# Antibody Fv design against a PapB/FocB family regulator

The target was a PapB/FocB family fimbrial expression transcriptional regulator from Escherichia coli.

Target sequence: MASFEKIDEFDKELFCGEVDEMHFYLLVAVSSIHSKKIILAMKDYLVCGYSRKTVCEMHNVNNGYLSISLARLRRIHYYIKRMIPFYNIDENWGGNGLH

Starting Fv, with the heavy chain (HC) and light chain (LC) each numbered sequentially: VH: DVQLQESGPSLVKPSQTLSLTCSVTGDRYTDMSMSWIRKFPGNRLEYMGYVSDDDNARYNPSLKSRISITRDTSKNQYYLDLNSVTTEDTATYYCANNRPVYWGQGTLVTVSA VL: DIVLTQSPATLSVTPGNSVSLSCRASQSVGYSLHWYQQKSHESPRLLIKYANQRESGIPSRFSGSGSGTDFTLSINSVETEDFGMYFCQQSISSPPTFGGGTKLEIK

Predicted complex (target, then binder):
Amino acid sequence: MASFEKIDEFDKELFCGEVDEMHFYLLVAVSSIHSKKIILAMKDYLVCGYSRKTVCEMHNVNNGYLSISLARLRRIHYYIKRMIPFYNIDENWGGNGLH
Amino acid sequence: DVQLQESGPSLVKPSQTLSLTCSVTGDRYTDMSMSWIRKFPGNRLEYMGYVSDDDNARYNPSLKSRISITRDTSKNQYYLDLNSVTTEDTATYYCANNRPVYWGQGTLVTVSA
Amino acid sequence: DIVLTQSPATLSVTPGNSVSLSCRASQSVGYSLHWYQQKSHESPRLLIKYANQRESGIPSRFSGSGSGTDFTLSINSVETEDFGMYFCQQSISSPPTFGGGTKLEIK
């Protein structure tokens, strides 16, 4: 499983200040992360663009916990992207490719 | 509240580098990602790029060979450098953050010989 | 790049009347469409985020609707301070792009 040695692939997206707010909340919804404190910290980092240091101070969140939580969202994002082809309709298969 | 203020020259000659500074002040946290946007004569707006935490920067592909966006967190300042300007770069230049969205006042830069 | 087409380019209205401004995207942007107002000699101000969420401090006469490719900014009972430029902006795809604007002016 050489692809799982590439943690860098999980870190190539969902950067500080780049994430659409609706996209962020959808990722949170599928993540089963429920802590309001860490969710707001991740939102201020990924959506609003405050620095990592700032959101940890602002929300009283441990930096290690923030890192683990961000890694969870990035991993989910990575696999959702790899699922996209399974939701496309292919006309070559008569409209529905399920069999 | 956060306040953003652009500063720099109002006149730049063709082929030179346009250099602008965005200064951030306020009674709250000021260490944030910062975007640069410009408005051309005729009201067309163009997103130029941004810089974020760890000096990660992304640029509009139309500008990527000429643009540099950097920051100095110790001064709460963000910088735009646009190389090799032409008269087509004449515009009002704004800095803006993302959420809450604040825009600076804008600074008009005229590129002429 | 996602192209946003705003119509009409200019909209003349008598204060007190209601108007609607259109923004159409060249491909779906979901709900990631935002509306800005820019008055003469001022910087842009965010009015509506994510198609229909009014920003804090924006009067209730402003509302947004739509999703995907077709979006509307509505202003009920236009006031004299509402005249100026209105821009839509998408944030789902890089680079973010803006519409060409609608000028709202007094009739």

Every structure and binding effect described here was computed, and none was measured.

## Step 1: HC Y29->M and HC R99->I

Predicted affinity fell sharply with HC Y29->M and HC R99->I. In CDR-H1, Y29 had rested against target Y50 and the helical residues T54 and M58, while R99 in CDR-H3 had made no consistent contact. The variant could not be placed on the target with confidence. Losing a broad aromatic surface was a plausible cause, but the arginine swap could also have contributed. The starting design remained the template.

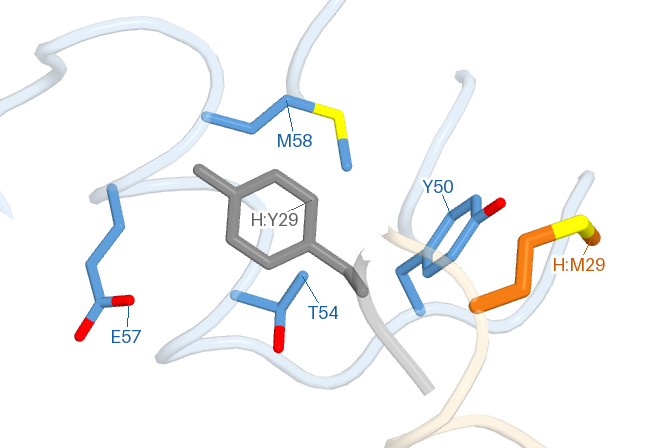
HC Y29->M laid onto the earlier design's pose beside target Y50, T54, E57 and M58, with the old side chain gray, the new one orange and target residues blue. Each close-up shows one of several predicted models, with close polar atoms joined by dashes; the text counts only contacts that most of the models share.

## Step 2: HC D53->L

The single swap HC D53->L in CDR-H2 was expected to enhance affinity. The aspartate had touched target C16, Y45 and S51 and hydrogen-bonded to the backbone of target R52. Leucine kept only the contacts with C16 and S51, and the binding pose moved. LC Y50 gained a hydrogen bond to the target M22 backbone, while HC S33 lost its backbone bond to target G49, and HC S52 and R58 loosened against target C16 and F15, respectively.

These contacts did not readily explain the gain, though removing a partly buried charge may have helped. This variant became the template.

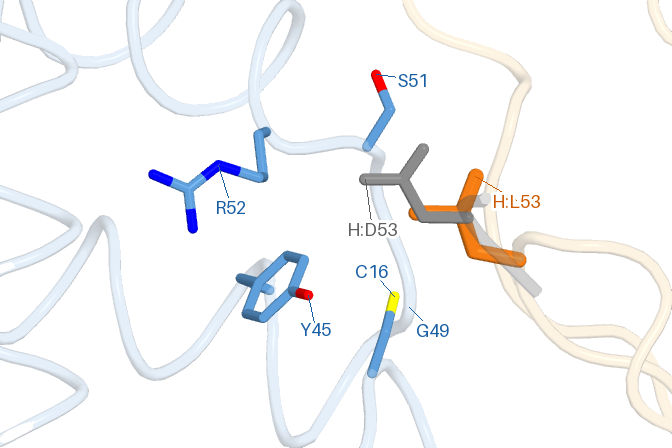
HC D53->L with target C16, Y45, G49, S51 and R52.

## Step 3: HC Y29->L and HC D31->W

Combining HC Y29->L with HC D31->W was predicted to be severely damaging, and both swaps were dropped. Beside the patch covered by Y29, D31 had lain against target Y50 and T54, hydrogen-bonding to S51, its backbone and T54. No reliable complex emerged for the variant. Tryptophan is far bulkier than aspartate and cannot accept hydrogen bonds as a carboxylate does, and leucine lacks the tyrosine ring, so either swap could have disrupted CDR-H1 binding.

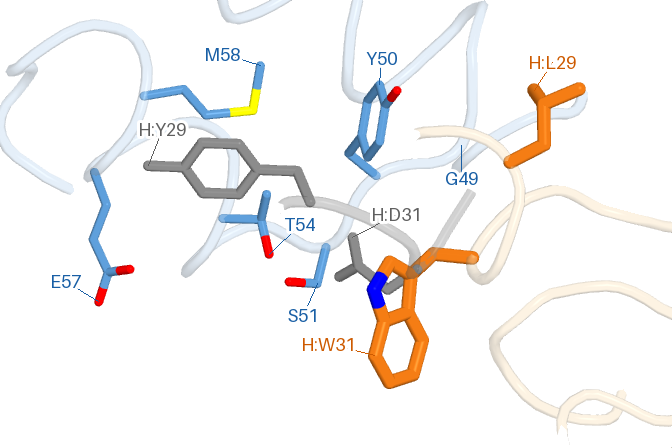
HC D31->W and HC Y29->L near target Y50, S51, T54 and M58.

## Step 4: HC S52->D and LC P96->S

Computed binding went down steeply after HC S52->D and LC P96->S, leaving the template unchanged. HC S52 had only grazed target C16 and E18, and LC P96 in CDR-L3 had no lasting contact. The variant's pose was uncertain. A larger side chain at HC 52 may have crowded the target loop, with added repulsion from E18, or the loss of proline may have loosened CDR-L3.

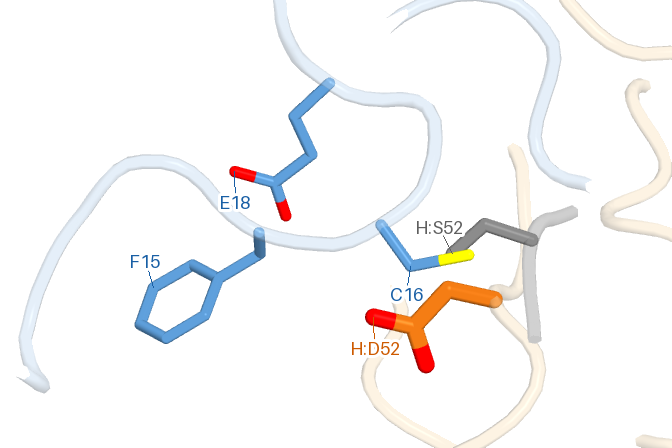
HC S52->D beside target F15, C16 and E18.

## Step 5: LC K49->H and LC Y50->E

With LC K49->H and LC Y50->E, predicted affinity decreased greatly. The framework lysine had formed a salt bridge with target E21. The CDR-L2 tyrosine had covered target D20, E21 and M22, with hydrogen bonds to D20 and the M22 backbone. No trustworthy pose remained. Histidine is mostly neutral and glutamate is negative, so the pair probably turned a complementary surface into one that repelled this acidic stretch. Neither swap was kept.

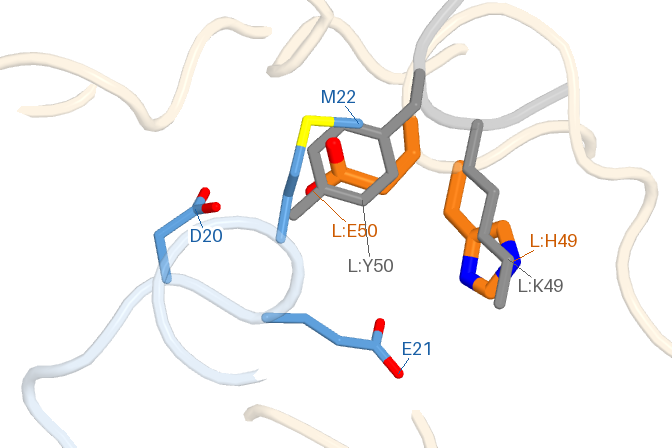
LC Y50->E and LC K49->H facing target D20, E21 and M22.

## Step 6: HC D31->F and HC S52->N

The pair HC D31->F and HC S52->N was expected to reduce affinity drastically and was set aside. Phenylalanine could not reproduce the hydrogen bonds from D31 to target S51 and T54, and asparagine added bulk where serine had just reached target C16 and E18. The complex again had no dependable arrangement. Together with steps 3 and 4, this suggested a preference for small polar residues at both positions, although neither was changed alone.

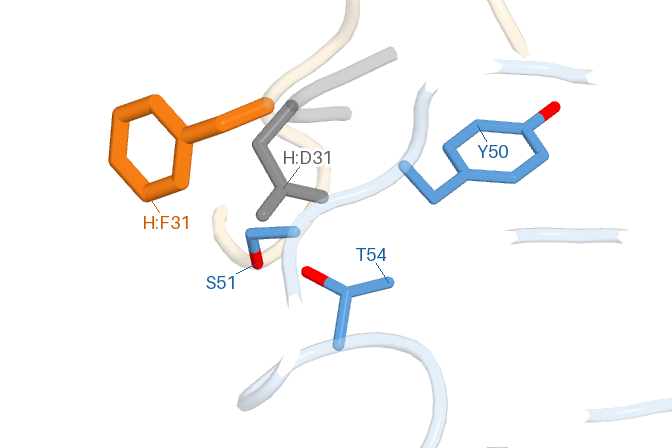
HC D31->F next to target Y50, S51 and T54.

## Step 7: HC R58->F and LC Y31->F

A large fall in predicted affinity followed HC R58->F and LC Y31->F. R58 in CDR-H2 had made a salt bridge with target E18, whereas LC Y31 in CDR-L1 had merely brushed target M22. The variant could not be positioned reliably. Losing the charge pair seemed a likelier cause than losing a peripheral hydroxyl, but the effects were not separated. The template stood.

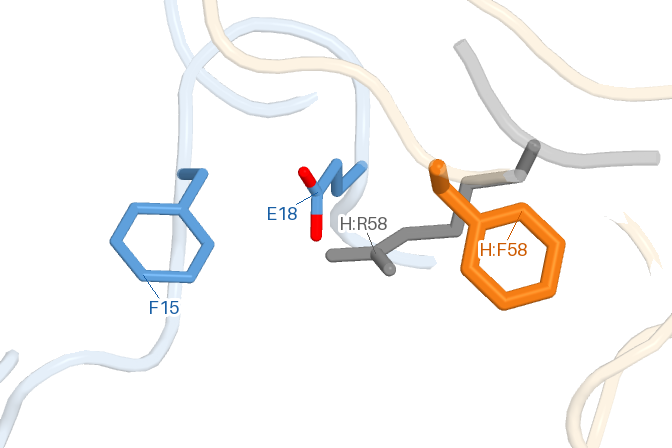
HC R58->F near target F15 and E18.

## Step 8: HC P100->L

Computed binding went down with HC P100->L, so the proline stayed. Neither residue at this CDR-H3 position held a contact with the target, and contacts therefore offered no explanation. Proline restricts the backbone and may have helped shape this short loop.

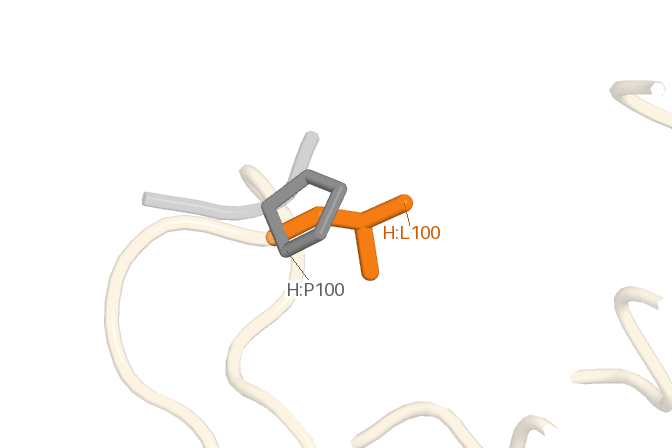
HC P100->L, with no target residue close enough to be drawn.

## Step 9: HC L53->S and LC S94->R

Predicted affinity rose with HC L53->S and LC S94->R. Where leucine had leaned on target C16 and S51, serine sat against target Y50 and S51 and hydrogen-bonded to the backbone of G49, Y50 and S51. In CDR-L3, arginine reached the target E18 backbone, which the old serine had not engaged. Nearby, HC S52 and D54 settled against target C16, and D54 gained a hydrogen bond to target Y45.

A small hydroxyl side chain plausibly suited the loop's exposed backbone, and a long cation suited the surroundings of E18. The credit could not be divided, and both swaps entered the template.

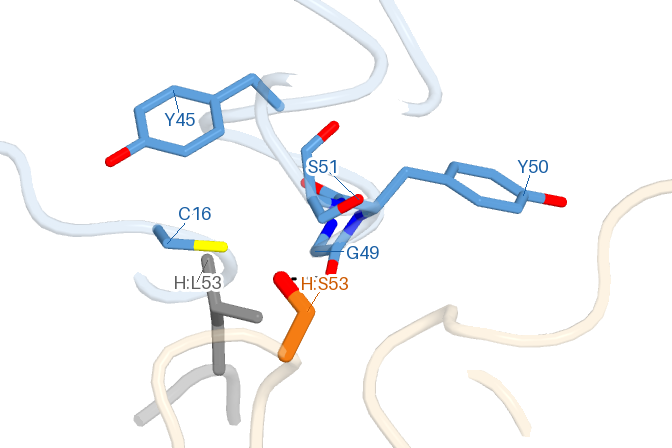
HC L53->S with target C16, Y45, G49, Y50 and S51.

## Step 10: HC R28->P and HC S53->D

Introducing HC R28->P and HC S53->D was predicted to be strongly damaging. HC 28 made no stable contact as either residue. Aspartate at HC 53 touched only target C16 and gave up the bonds to the G49–S51 backbone, while HC D54 lost its hold on target C16 and Y45. New contacts from HC D27, D31 and S33 to target Y50, S51 and C48, respectively, evidently did not compensate.

Unlike a hydroxyl, a carboxylate cannot donate a hydrogen bond, which may have mattered here. Proline could also have distorted CDR-H1. Both swaps were discarded.

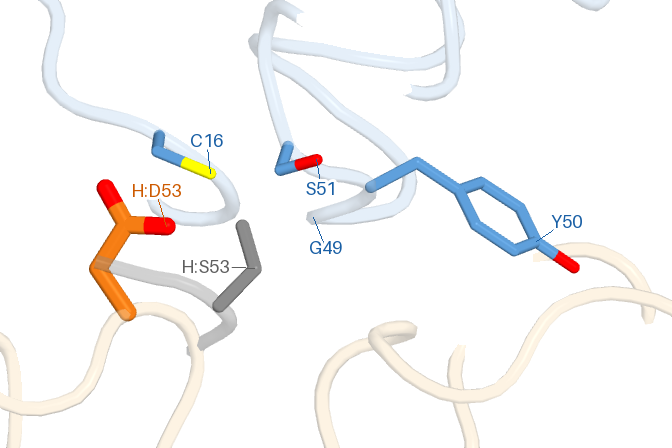
HC S53->D among target C16, G49, Y50 and S51.

## Step 11: HC S33->A and HC D54->E

Predicted affinity increased with HC S33->A and HC D54->E. Alanine preserved the main-chain hydrogen bond to target C48, which needed no serine hydroxyl. Glutamate retained the contact with target C16 and the hydrogen bond to Y45, and now also lay against Y45. Its extra methylene may have improved the fit, although alanine could have shared in the gain. The pair was carried forward in the new template.

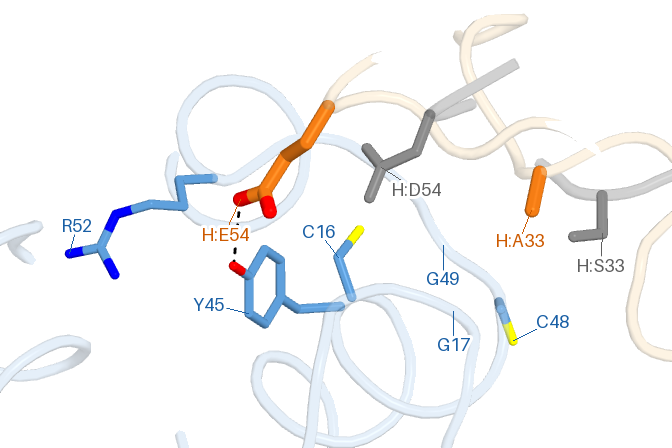
HC D54->E and HC S33->A near target C16, Y45, C48 and G49.

## Step 12: HC Y29->R

On its own, HC Y29->R was expected to reduce affinity. Tyrosine had spanned target Y50, T54, E57 and M58. Arginine kept only Y50 and M58 and formed no salt bridge with E57, although HC R58 gained some packing against target E18. This isolated swap supported the inference from steps 1 and 3 that an aromatic ring covered the patch better than a flexible or aliphatic side chain. Tyrosine was retained.

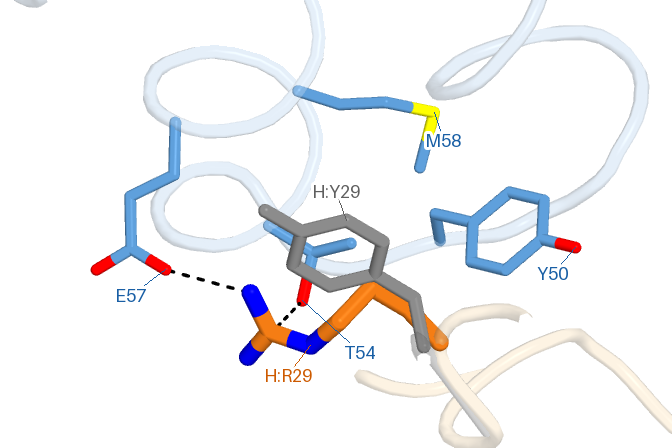
HC Y29->R against target Y50, T54, E57 and M58.

## Step 13: HC R58->G and LC R94->Y

After HC R58->G and LC R94->Y, computed binding went down. Both arginines had formed salt bridges with target E18, and LC R94 had also bonded to its backbone. Glycine made no persistent contact, tyrosine only skimmed target D8, and the pose changed. Positive charge around E18 appeared to help anchor the Fv, though each arginine's share was unresolved. The template kept both.

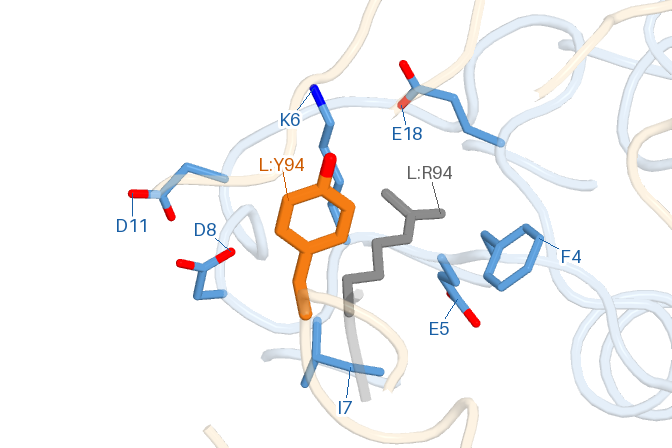
LC R94->Y with target residues including D8, D11 and E18.

## Step 14: LC S91->R

The CDR-L3 swap LC S91->R was predicted to be tolerated, with essentially no change in affinity. Serine had hydrogen-bonded to target D20 in the starting design but was only marginally in contact by this stage. Arginine found no regular partner, so placing a cation near an acid did not by itself produce a salt bridge. The swap was not adopted.

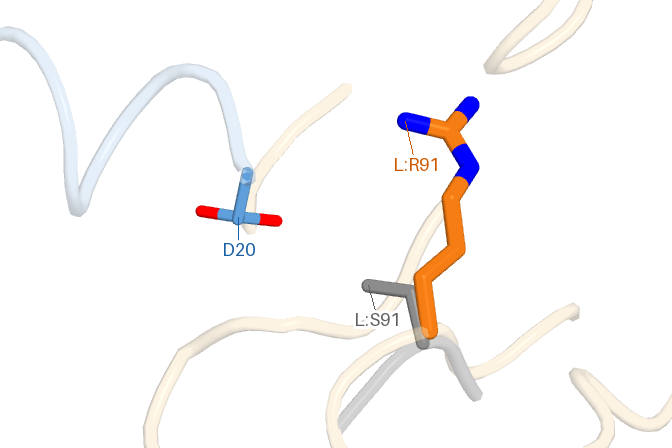
LC S91->R near target D20.

## Step 15: HC E54->L and LC Q53->L

Predicted affinity decreased with HC E54->L and LC Q53->L, and the template stayed as it was. Leucine at HC 54 still met target C16 but lost both the packing and the hydrogen bond with Y45. In CDR-L2, the faint contact between LC Q53 and target M22 disappeared. Since aspartate and glutamate had both bonded to Y45, an acceptor at HC 54 seemed useful, though the LC swap may also have cost something.

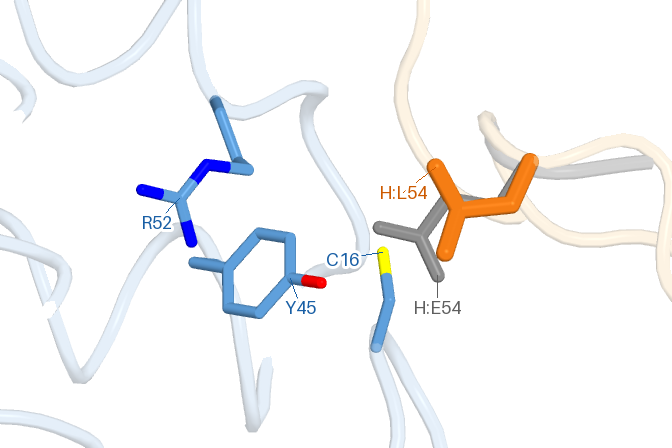
HC E54->L beside target C16, Y45 and R52.

## Step 16: HC S53->D and HC N98->A

Together, HC S53->D and HC N98->A were predicted to be damaging. Aspartate traded serine's bonds to the target G49–S51 backbone for the starting arrangement, touching C16, Y45 and S51 and bonding to the R52 backbone. In CDR-H3, alanine lost asparagine's hydrogen bond to the target G17 backbone and only grazed G17, V47 and C48.

HC D31 and A33 gained main-chain bonds to target S51 and G49, respectively, but D31 lost its contacts with T54. The result agreed with steps 2 and 10 in disfavoring aspartate at HC 53, although the lost N98 bond was another possible cause. Neither swap was kept.

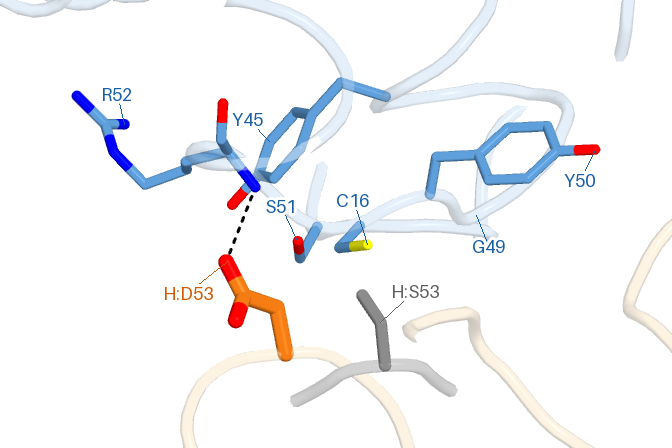
HC S53->D with target C16, Y45, G49, Y50, S51 and R52.

## The best design

The template from step 11 was the best overall, with a confidently modelled interface and much higher predicted affinity than the start. Its net changes were HC S33->A, HC D53->S, HC D54->E and LC S94->R.

Final sequence: VH: DVQLQESGPSLVKPSQTLSLTCSVTGDRYTDMAMSWIRKFPGNRLEYMGYVSSEDNARYNPSLKSRISITRDTSKNQYYLDLNSVTTEDTATYYCANNRPVYWGQGTLVTVSA VL: DIVLTQSPATLSVTPGNSVSLSCRASQSVGYSLHWYQQKSHESPRLLIKYANQRESGIPSRFSGSGSGTDFTLSINSVETEDFGMYFCQQSISRPPTFGGGTKLEIK

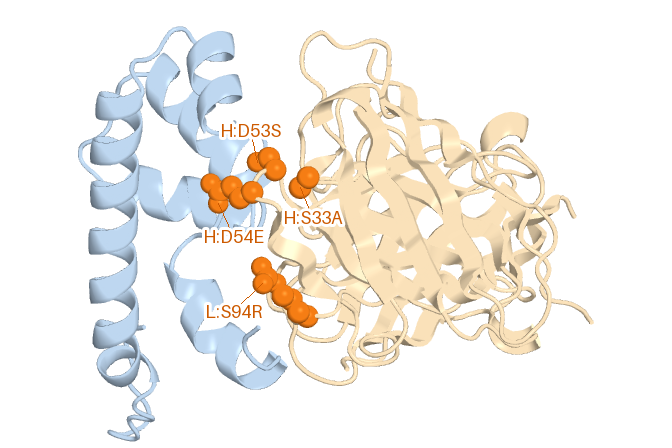
The whole final complex, with the target pale blue, the binder pale orange and side chains that differ from the start as orange spheres.

## What this target wants from a binder

The predictions favored an aromatic ring at HC 29 over target Y50, T54, E57 and M58, with small hydrogen-bonding residues around the G49–S51 loop, namely HC D31 and S53. They also favored an acceptor for target Y45, supplied by HC E54, and backbone bonds from HC A33 to target C48 and from HC N98 to target G17.

On the acidic side, the preferred design offered cations and tyrosines. HC R58, LC R94 and HC Y50 engaged target E18, LC K49 and HC R99 paired with target E21, and LC Y50 covered target D20–M22.

The predictions argued against aspartate at HC 53, bulky aromatics at HC 31, larger residues at HC 52, acid at LC 50, and removing the cations around target E18 and E21. HC P100 was worth keeping despite its lack of target contact. Only the preferences for HC Y29, for HC P100 and against HC D53 had support from single swaps, while the rest were inferred from paired swaps and modelled contacts.